User: The target is dUTP diphosphatase from Actinomycetota.

Target sequence: MHPGDAGFDLRCCEDFSLAAGDRMAVPTGIAVAIPEGHCGLVLPRSGLAARHGISVVNTPGLIDSGYRGEVRILLINHGDEDVAFEAGDRVAQLIVSPIPDIALVAVEQLGDTARGAGGLGSTGRR

Starting nanobody sequence: QVQLQESGGGLVQPGGSLRLSCAASGRRSSRYELGWFRQAPGKGREFVASIRMSDGSTDYTDSVKGRFTISRDNAKNTMYLQMNNLKPEDTATYYCARIFVRIRDDDDGRYYHWGQGTQVTVSS

Here is the predicted structure of the unmutated complex.
């Protein structure tokens, strides 16, 4: 993946339909070799989400570097109309992301930070 | 997987009435649109009427307005087409259809899942 490329298109390999409110595992007919130290992230297409409410159930869909099976897209229709796709249609996108090499360490107490426990909800609060 | 089963076609004289039924089985949701289409001999399949099962909103082709009424019974998951004041030009095979938005990059279209069709013949 290069800085000039947004992500890789993921295309369905079969015709299918997706009823309003339903979800399905959509076959792509491909497998990918994600480099060690990285993961794949399956993301919805913004146009499908905006126009039709089509998303990915588990967005971002995580692909481990060791996975060699078919990439399947867990598509969901949050819209109010039934939709249909043909084989070869773009249904999602894939990006590859580096994974940090960190370890979680259990401690009795967390150390203080400048932010502390202050990172809270959406309301402004006065 | 919704399956469509049509019934109610037949032979009727001009000015008569028929009621077509389309039972949709296999789904629990009322979030879909059903329609009636017809195909006369030597012609393409044309839209007649549609109903959104969720809110009951309807659409009709001009040639049937005031004569045909589409309706639903959500308890039976069934759509009906009441056809009154039938004319010889209404003779056709009538198809129930489930209507889908066909998603495309350049424009959206329609995709239909068709029933088997039922014959309506209007003749003296």

Advisor: All structures and binding outcomes here are predicted, not measured.

User: Which way does predicted affinity move with V101→G in the binder's CDR3?

Advisor: Downward. V101 rests against target H52 and E81, and its backbone hydrogen-bonds to the backbones of target D82 and A84. With glycine, the binder cannot be placed reliably. Removing the side chain probably costs packing and loosens a stretch that must hold its shape to pair with the target.

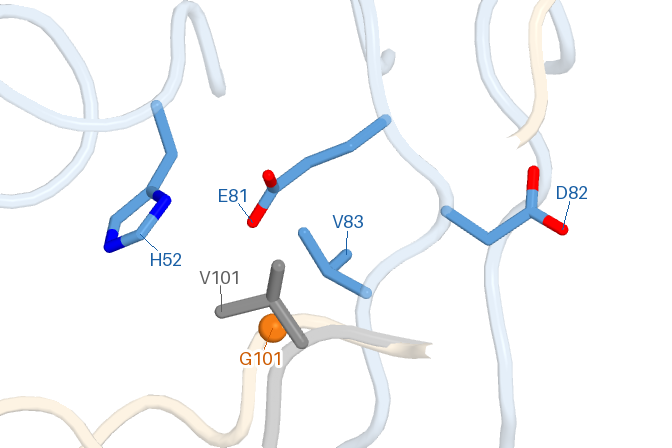
V101→G beside target H52, E81, D82 and V83, with the old side chain gray, the new residue orange and the target's residues blue. These views use one predicted model apiece and draw its polar contacts as dashes; some don't hold up in repeat predictions, and the text doesn't count them.

User: Would R31→N in CDR1 be worth keeping?

Advisor: Not especially; predicted binding barely changes. Arginine lies against target A20, and the smaller, neutral asparagine preserves that contact while also meeting target D80. The starting design remains the running best.

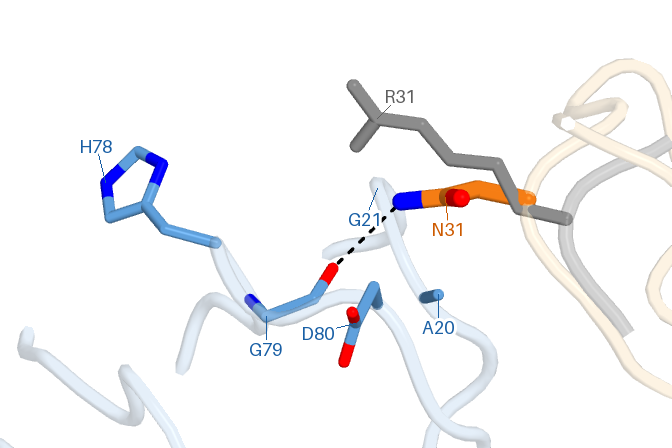
R31→N with target A20, G21 and H78 to D80.

User: Say we put R104→S into CDR3. Gain, loss or no real change?

Advisor: No real change is predicted. Either residue only grazes target R51, so the long side chain seems to contribute little. Elsewhere, binder R31 picks up a contact with target D80.

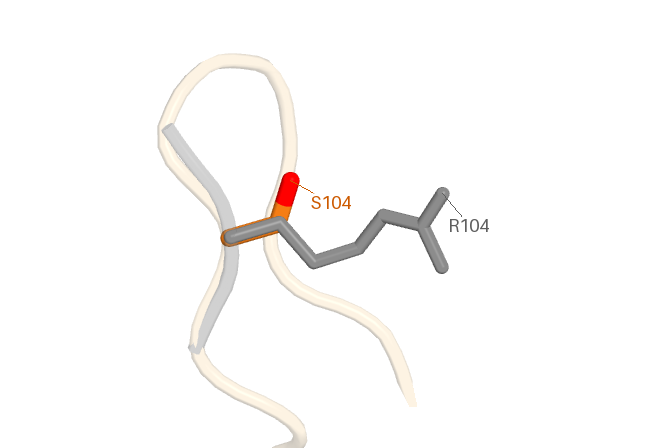
R104→S, with no target residue near enough to draw.

User: Where does affinity go with D105→I in CDR3?

Advisor: Downward, by prediction. D105 forms salt bridges with target R45 and R90. Isoleucine offers those positive charges only a hydrocarbon side chain, and no dependable model of the complex emerges.

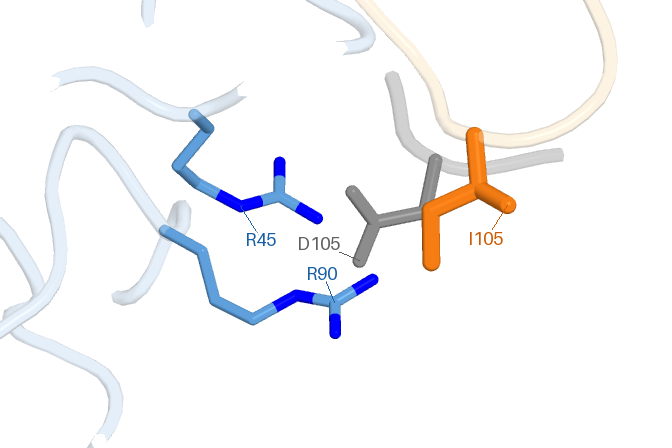
D105→I with target R45 and R90.

User: Would D105→S be worth adopting?

Advisor: No, predicted binding declines, and the binder's placement is again uncertain. Serine is small and polar but cannot form salt bridges with the target's arginines. Together, these two rounds suggest that the negative charge is what counts.

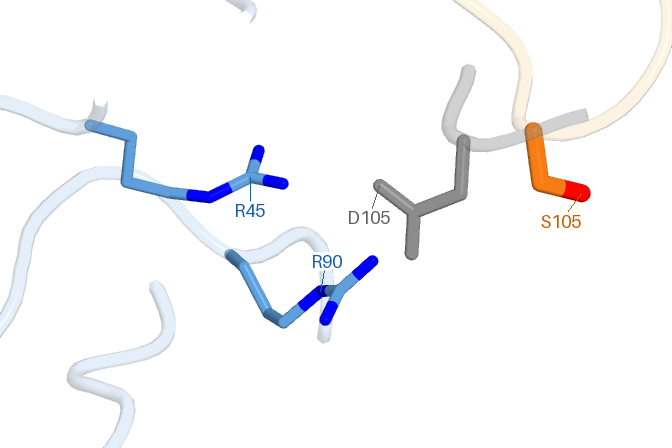
D105→S with target R45 and R90.

User: Suppose CDR2 gets R52→S. Gain, loss or neither?

Advisor: Neither, as modelled. R52 only brushes target D80 and E81, and serine has no lasting contact. Binder R31 gains a salt bridge with target D80, but the running best stays the same.

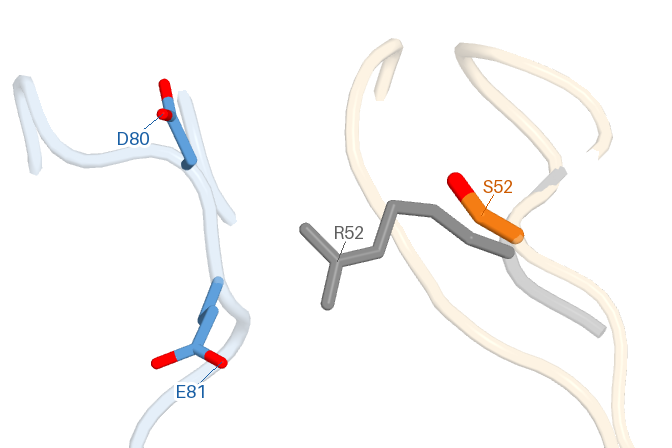
R52→S with target D80 and E81.

User: Which direction does affinity take with Y32→F + D108→M + Y111→L?

Advisor: Downward in the prediction, with no trustworthy bound arrangement. Beforehand, Y32 in CDR1 skims target D82. In CDR3, Y111 leans on target A84, while D108 makes a salt bridge with target R51 and a hydrogen bond with H52. Losing that aspartate is a plausible cause, but this round cannot separate the replacements.

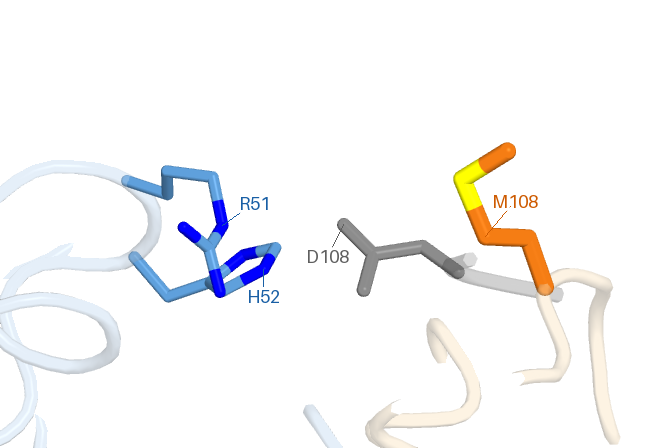
D108→M with target R51 and H52.

User: Is Y32→D + I99→L + R102→Y a set to keep?

Advisor: No, binding is expected to decline, and the new complex is too uncertain to read. Binder Y32 and I99 sit at the edge of contact with target D82, and R102 forms a salt bridge with target E86. Removing a positive charge and adding a negative one may both suit this acidic surface poorly.

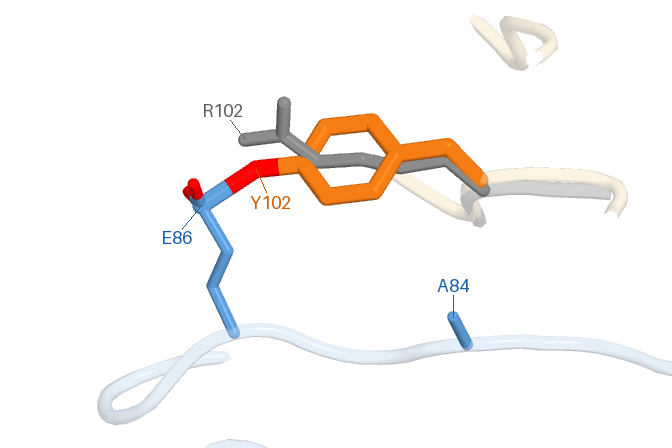
R102→Y with target A84 and E86.

User: Say we build S30→R into CDR1. Gain, loss or no real change?

Advisor: A large predicted gain. Serine has no stable partner, whereas arginine lies against target D80, forms a salt bridge with it and hydrogen-bonds to the backbone of target G79. Its length and charge appear to suit this acidic loop.

Its neighbors adjust too. Binder S29 meets target A20 and hydrogen-bonds to D82, while binder R31 trades its A20 contact for a backbone hydrogen bond with target D80. This becomes the running best.

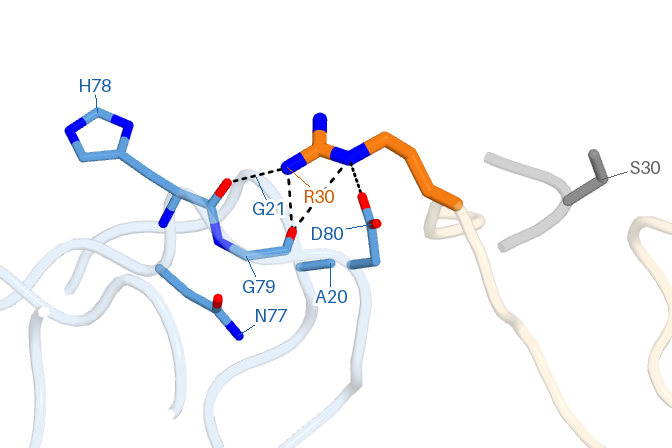
S30→R, with the old binder laid onto the new pose, near target A20, G21 and N77 to D80.

User: From there, which way does affinity move with R27→N + R30→N + Y111→M?

Advisor: Nowhere; predicted affinity stays about level. Neither asparagine holds onto the target, so R27's salt bridge with target D22 and R30's contacts disappear, along with those that binder S29 and R31 had gained. Methionine still covers target A84.

Binder R28 now pairs with target D22, and R31 bonds to the backbone of target G79. These neighbors may compensate, so R30 does not look indispensable in every setting. The running best is unchanged.

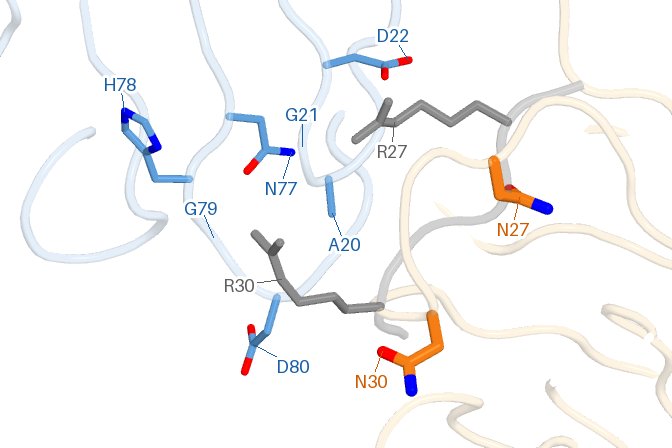
R30→N and R27→N with target A20 to D22 and N77 to D80.

User: Would Y32→N + I103→V + R104→Y be worth keeping?

Advisor: No, modelled binding declines. Position 32 still only grazes target D82. Valine retains isoleucine's contacts with target L48, H52, V83 and F85 and its backbone bond to A84. Y104 exchanges a backbone hydrogen bond to target R51 for contacts with R45, L48, D89 and R90.

Elsewhere, binder R27, S29 and R102 lose their links to target D22, D82 and F85, respectively. Those losses, or a looser fit by the smaller valine, could outweigh tyrosine's additions.

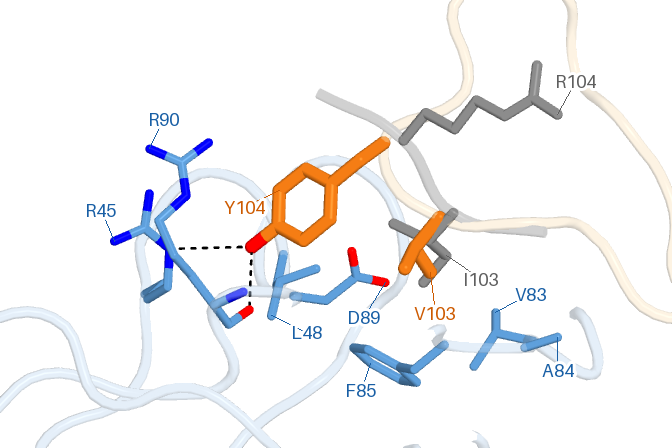
I103→V and R104→Y with target R45, L48, V83 to F85, D89 and R90.

User: Take R52→N alone. Gain, loss or neither?

Advisor: A predicted loss. In this design neither residue maintains contact with the target, and serine was tolerated here earlier. The contacts do not explain the result.

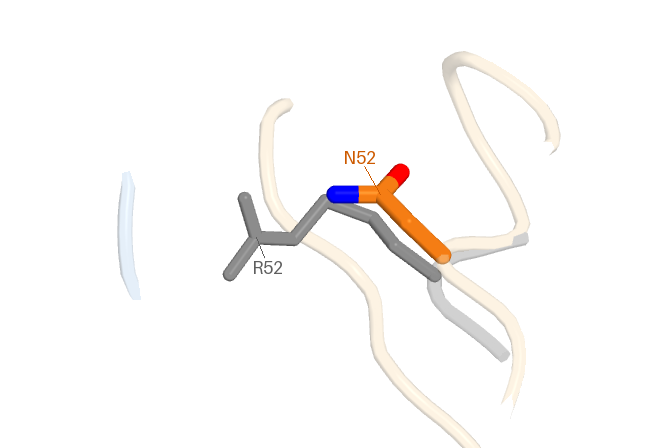
R52→N, with no target residue within drawing range.

User: How does affinity shift with R31→N + Y32→L + F100→L?

Advisor: Upward, by prediction. N31 gives up arginine's salt bridge with target E81 but still touches D80 and bonds to its backbone. L32 stays marginal to target D82, and L100 keeps target D82 and V83 while losing S17.

Binder R30 takes over target A20 from S29 and adds a backbone hydrogen bond there, and binder R98 settles against target D82. A better-seated CDR1 may be responsible, though no single replacement can be credited. All three enter the running best.

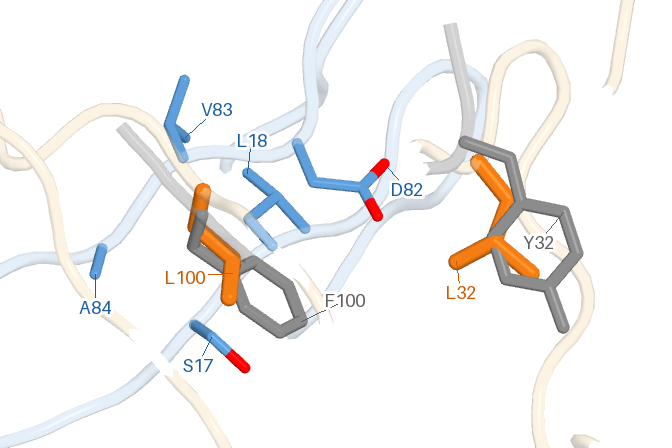
F100→L and Y32→L with target S17, L18 and D82 to A84.

User: If R52→L + R102→S + D105→A were adopted, would they be worth keeping?

Advisor: No, computed binding weakens. Leucine loses R52's faint contact with target D80 and E81. S102 drops the salt bridges with target E86 and D89 and the packing against F85, and A105 drops the bridges with target R45 and R90. Hydrogen bonds to target R51 and H52 also go. The missing charge pairs probably outweigh the contacts gained elsewhere.

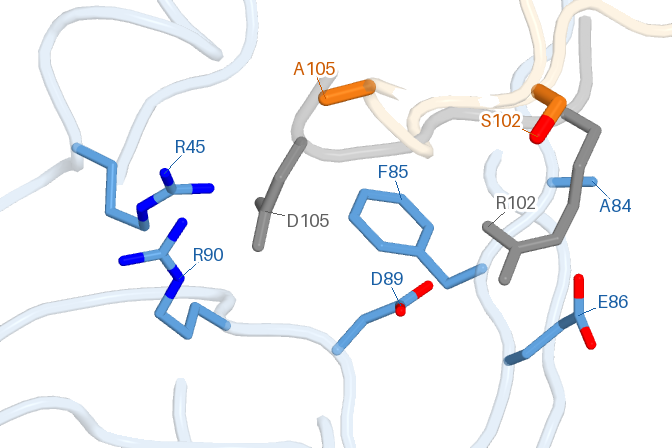
R102→S and D105→A with target R45, A84 to E86, D89 and R90.

User: Say CDR3 receives L100→F + D107→G + Y111→S. Gain, loss or no real change?

Advisor: A predicted gain. The restored phenylalanine reaches target S17 and A84 as well as D82 and V83. Position 107 has no settled contact either way, and S111 largely withdraws from target A84. Binder R30 and R104 lose backbone hydrogen bonds, and R98 loses some packing.

The ring's broader coverage may help, as might glycine's flexibility, but their effects are not separated. This set is carried into the running best.

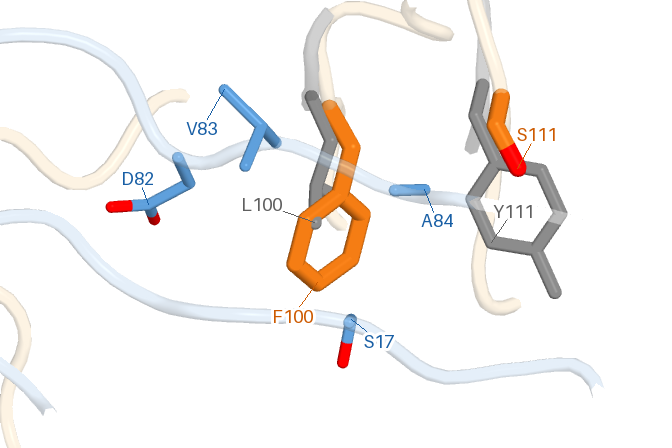
L100→F and Y111→S with target S17 and D82 to A84.

User: Which way does affinity go with L32→M + S54→G + R104→G?

Advisor: It stays put in the prediction. Before and after, position 32 skims target D82, position 104 skims target R51, and position 54 in CDR2 has no regular partner. Target A20 passes from binder R30 to S29, and CDR1 loses hydrogen bonds to target H78 and D80 at no evident cost. These replacements are left behind.

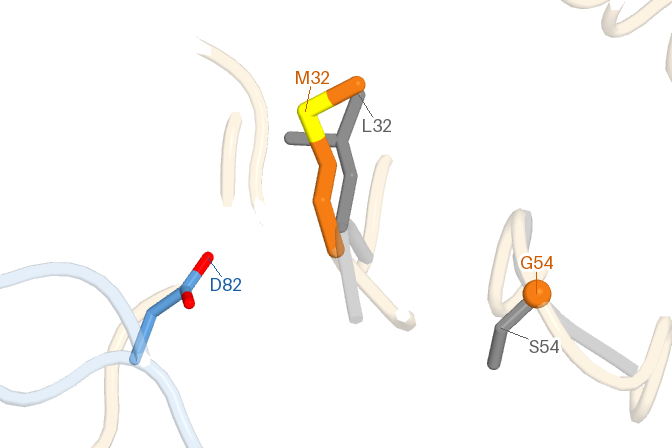
L32→M and S54→G with target D82.

User: Is F100→V worth adopting?

Advisor: No, predicted binding falls sharply. Phenylalanine spans target S17, D82, V83 and A84, whereas valine reaches only D82. A new hydrogen bond from binder R98 to target S17 does not make up for it. Since leucine was compatible with an improved design, this position seems to need hydrophobic reach that the short, branched valine lacks.

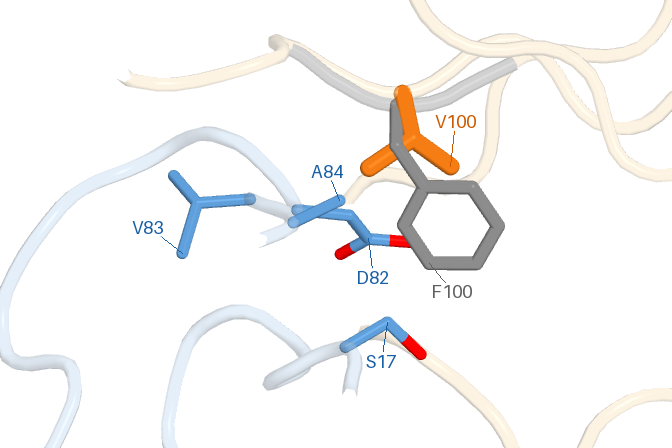
F100→V with target S17, D82, V83 and A84.

User: Suppose we introduce R27→K + R102→Y + D105→P. Gain, loss or neither?

Advisor: A large predicted loss. Lysine preserves the salt bridge with target D22. Tyrosine touches target A84 and hydrogen-bonds to E86 but forfeits the bridges with E86 and D89, which binder R104 takes over. Proline leaves target R45 and R90 without their aspartate partner and may distort the loop. That fits the other D105 replacements, although this round does not isolate a cause.

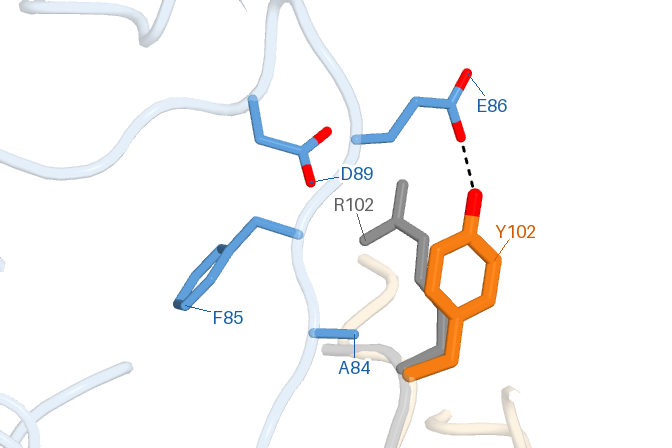
R102→Y with target A84, F85, E86 and D89.

User: Which design is best overall?

Advisor: The one carrying S30→R + R31→N + Y32→L + D107→G + Y111→S, with F100 restored. It is predicted to bind far better than the start, and its interface is modelled with confidence.

Its sequence: QVQLQESGGGLVQPGGSLRLSCAASGRRSRNLELGWFRQAPGKGREFVASIRMSDGSTDYTDSVKGRFTISRDNAKNTMYLQMNNLKPEDTATYYCARIFVRIRDDGDGRSYHWGQGTQVTVSS

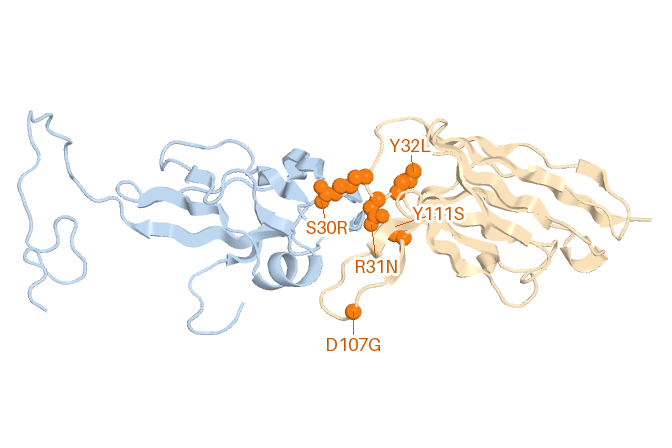
The whole final complex, with the target pale blue, the binder pale orange and side chains that differ from the start as orange spheres.

User: What does this target want from a binder?

Advisor: The predictions favor a CDR3 whose backbone pairs with target D82 and A84 through binder V101 and I103. Hydrophobic side chains support that pairing: a large one at 100, with phenylalanine covering the most, valine at 101, and isoleucine at 103 against target H52, V83 and F85.

Around that core, they favor matched charges. The clearest case is binder D105 facing target R45 and R90. Binder R102 pairs with target E86 and D89, and binder D108 bonds to target H52, though these, like I103, change only in combinations. Binder R98 pairs with target D82 but is never replaced.

In CDR1, arginine at 30 gives the only improvement traceable to one replacement, and in the best design it touches target A20 and bonds to the backbones of H78 and G79. Binder positions 31, 32, 54, 104 and 111 appear more permissive.

The predictions argue against glycine at 101, a short side chain at 100 and an uncharged residue at 105, and less firmly against removing the charges at 102 and 108.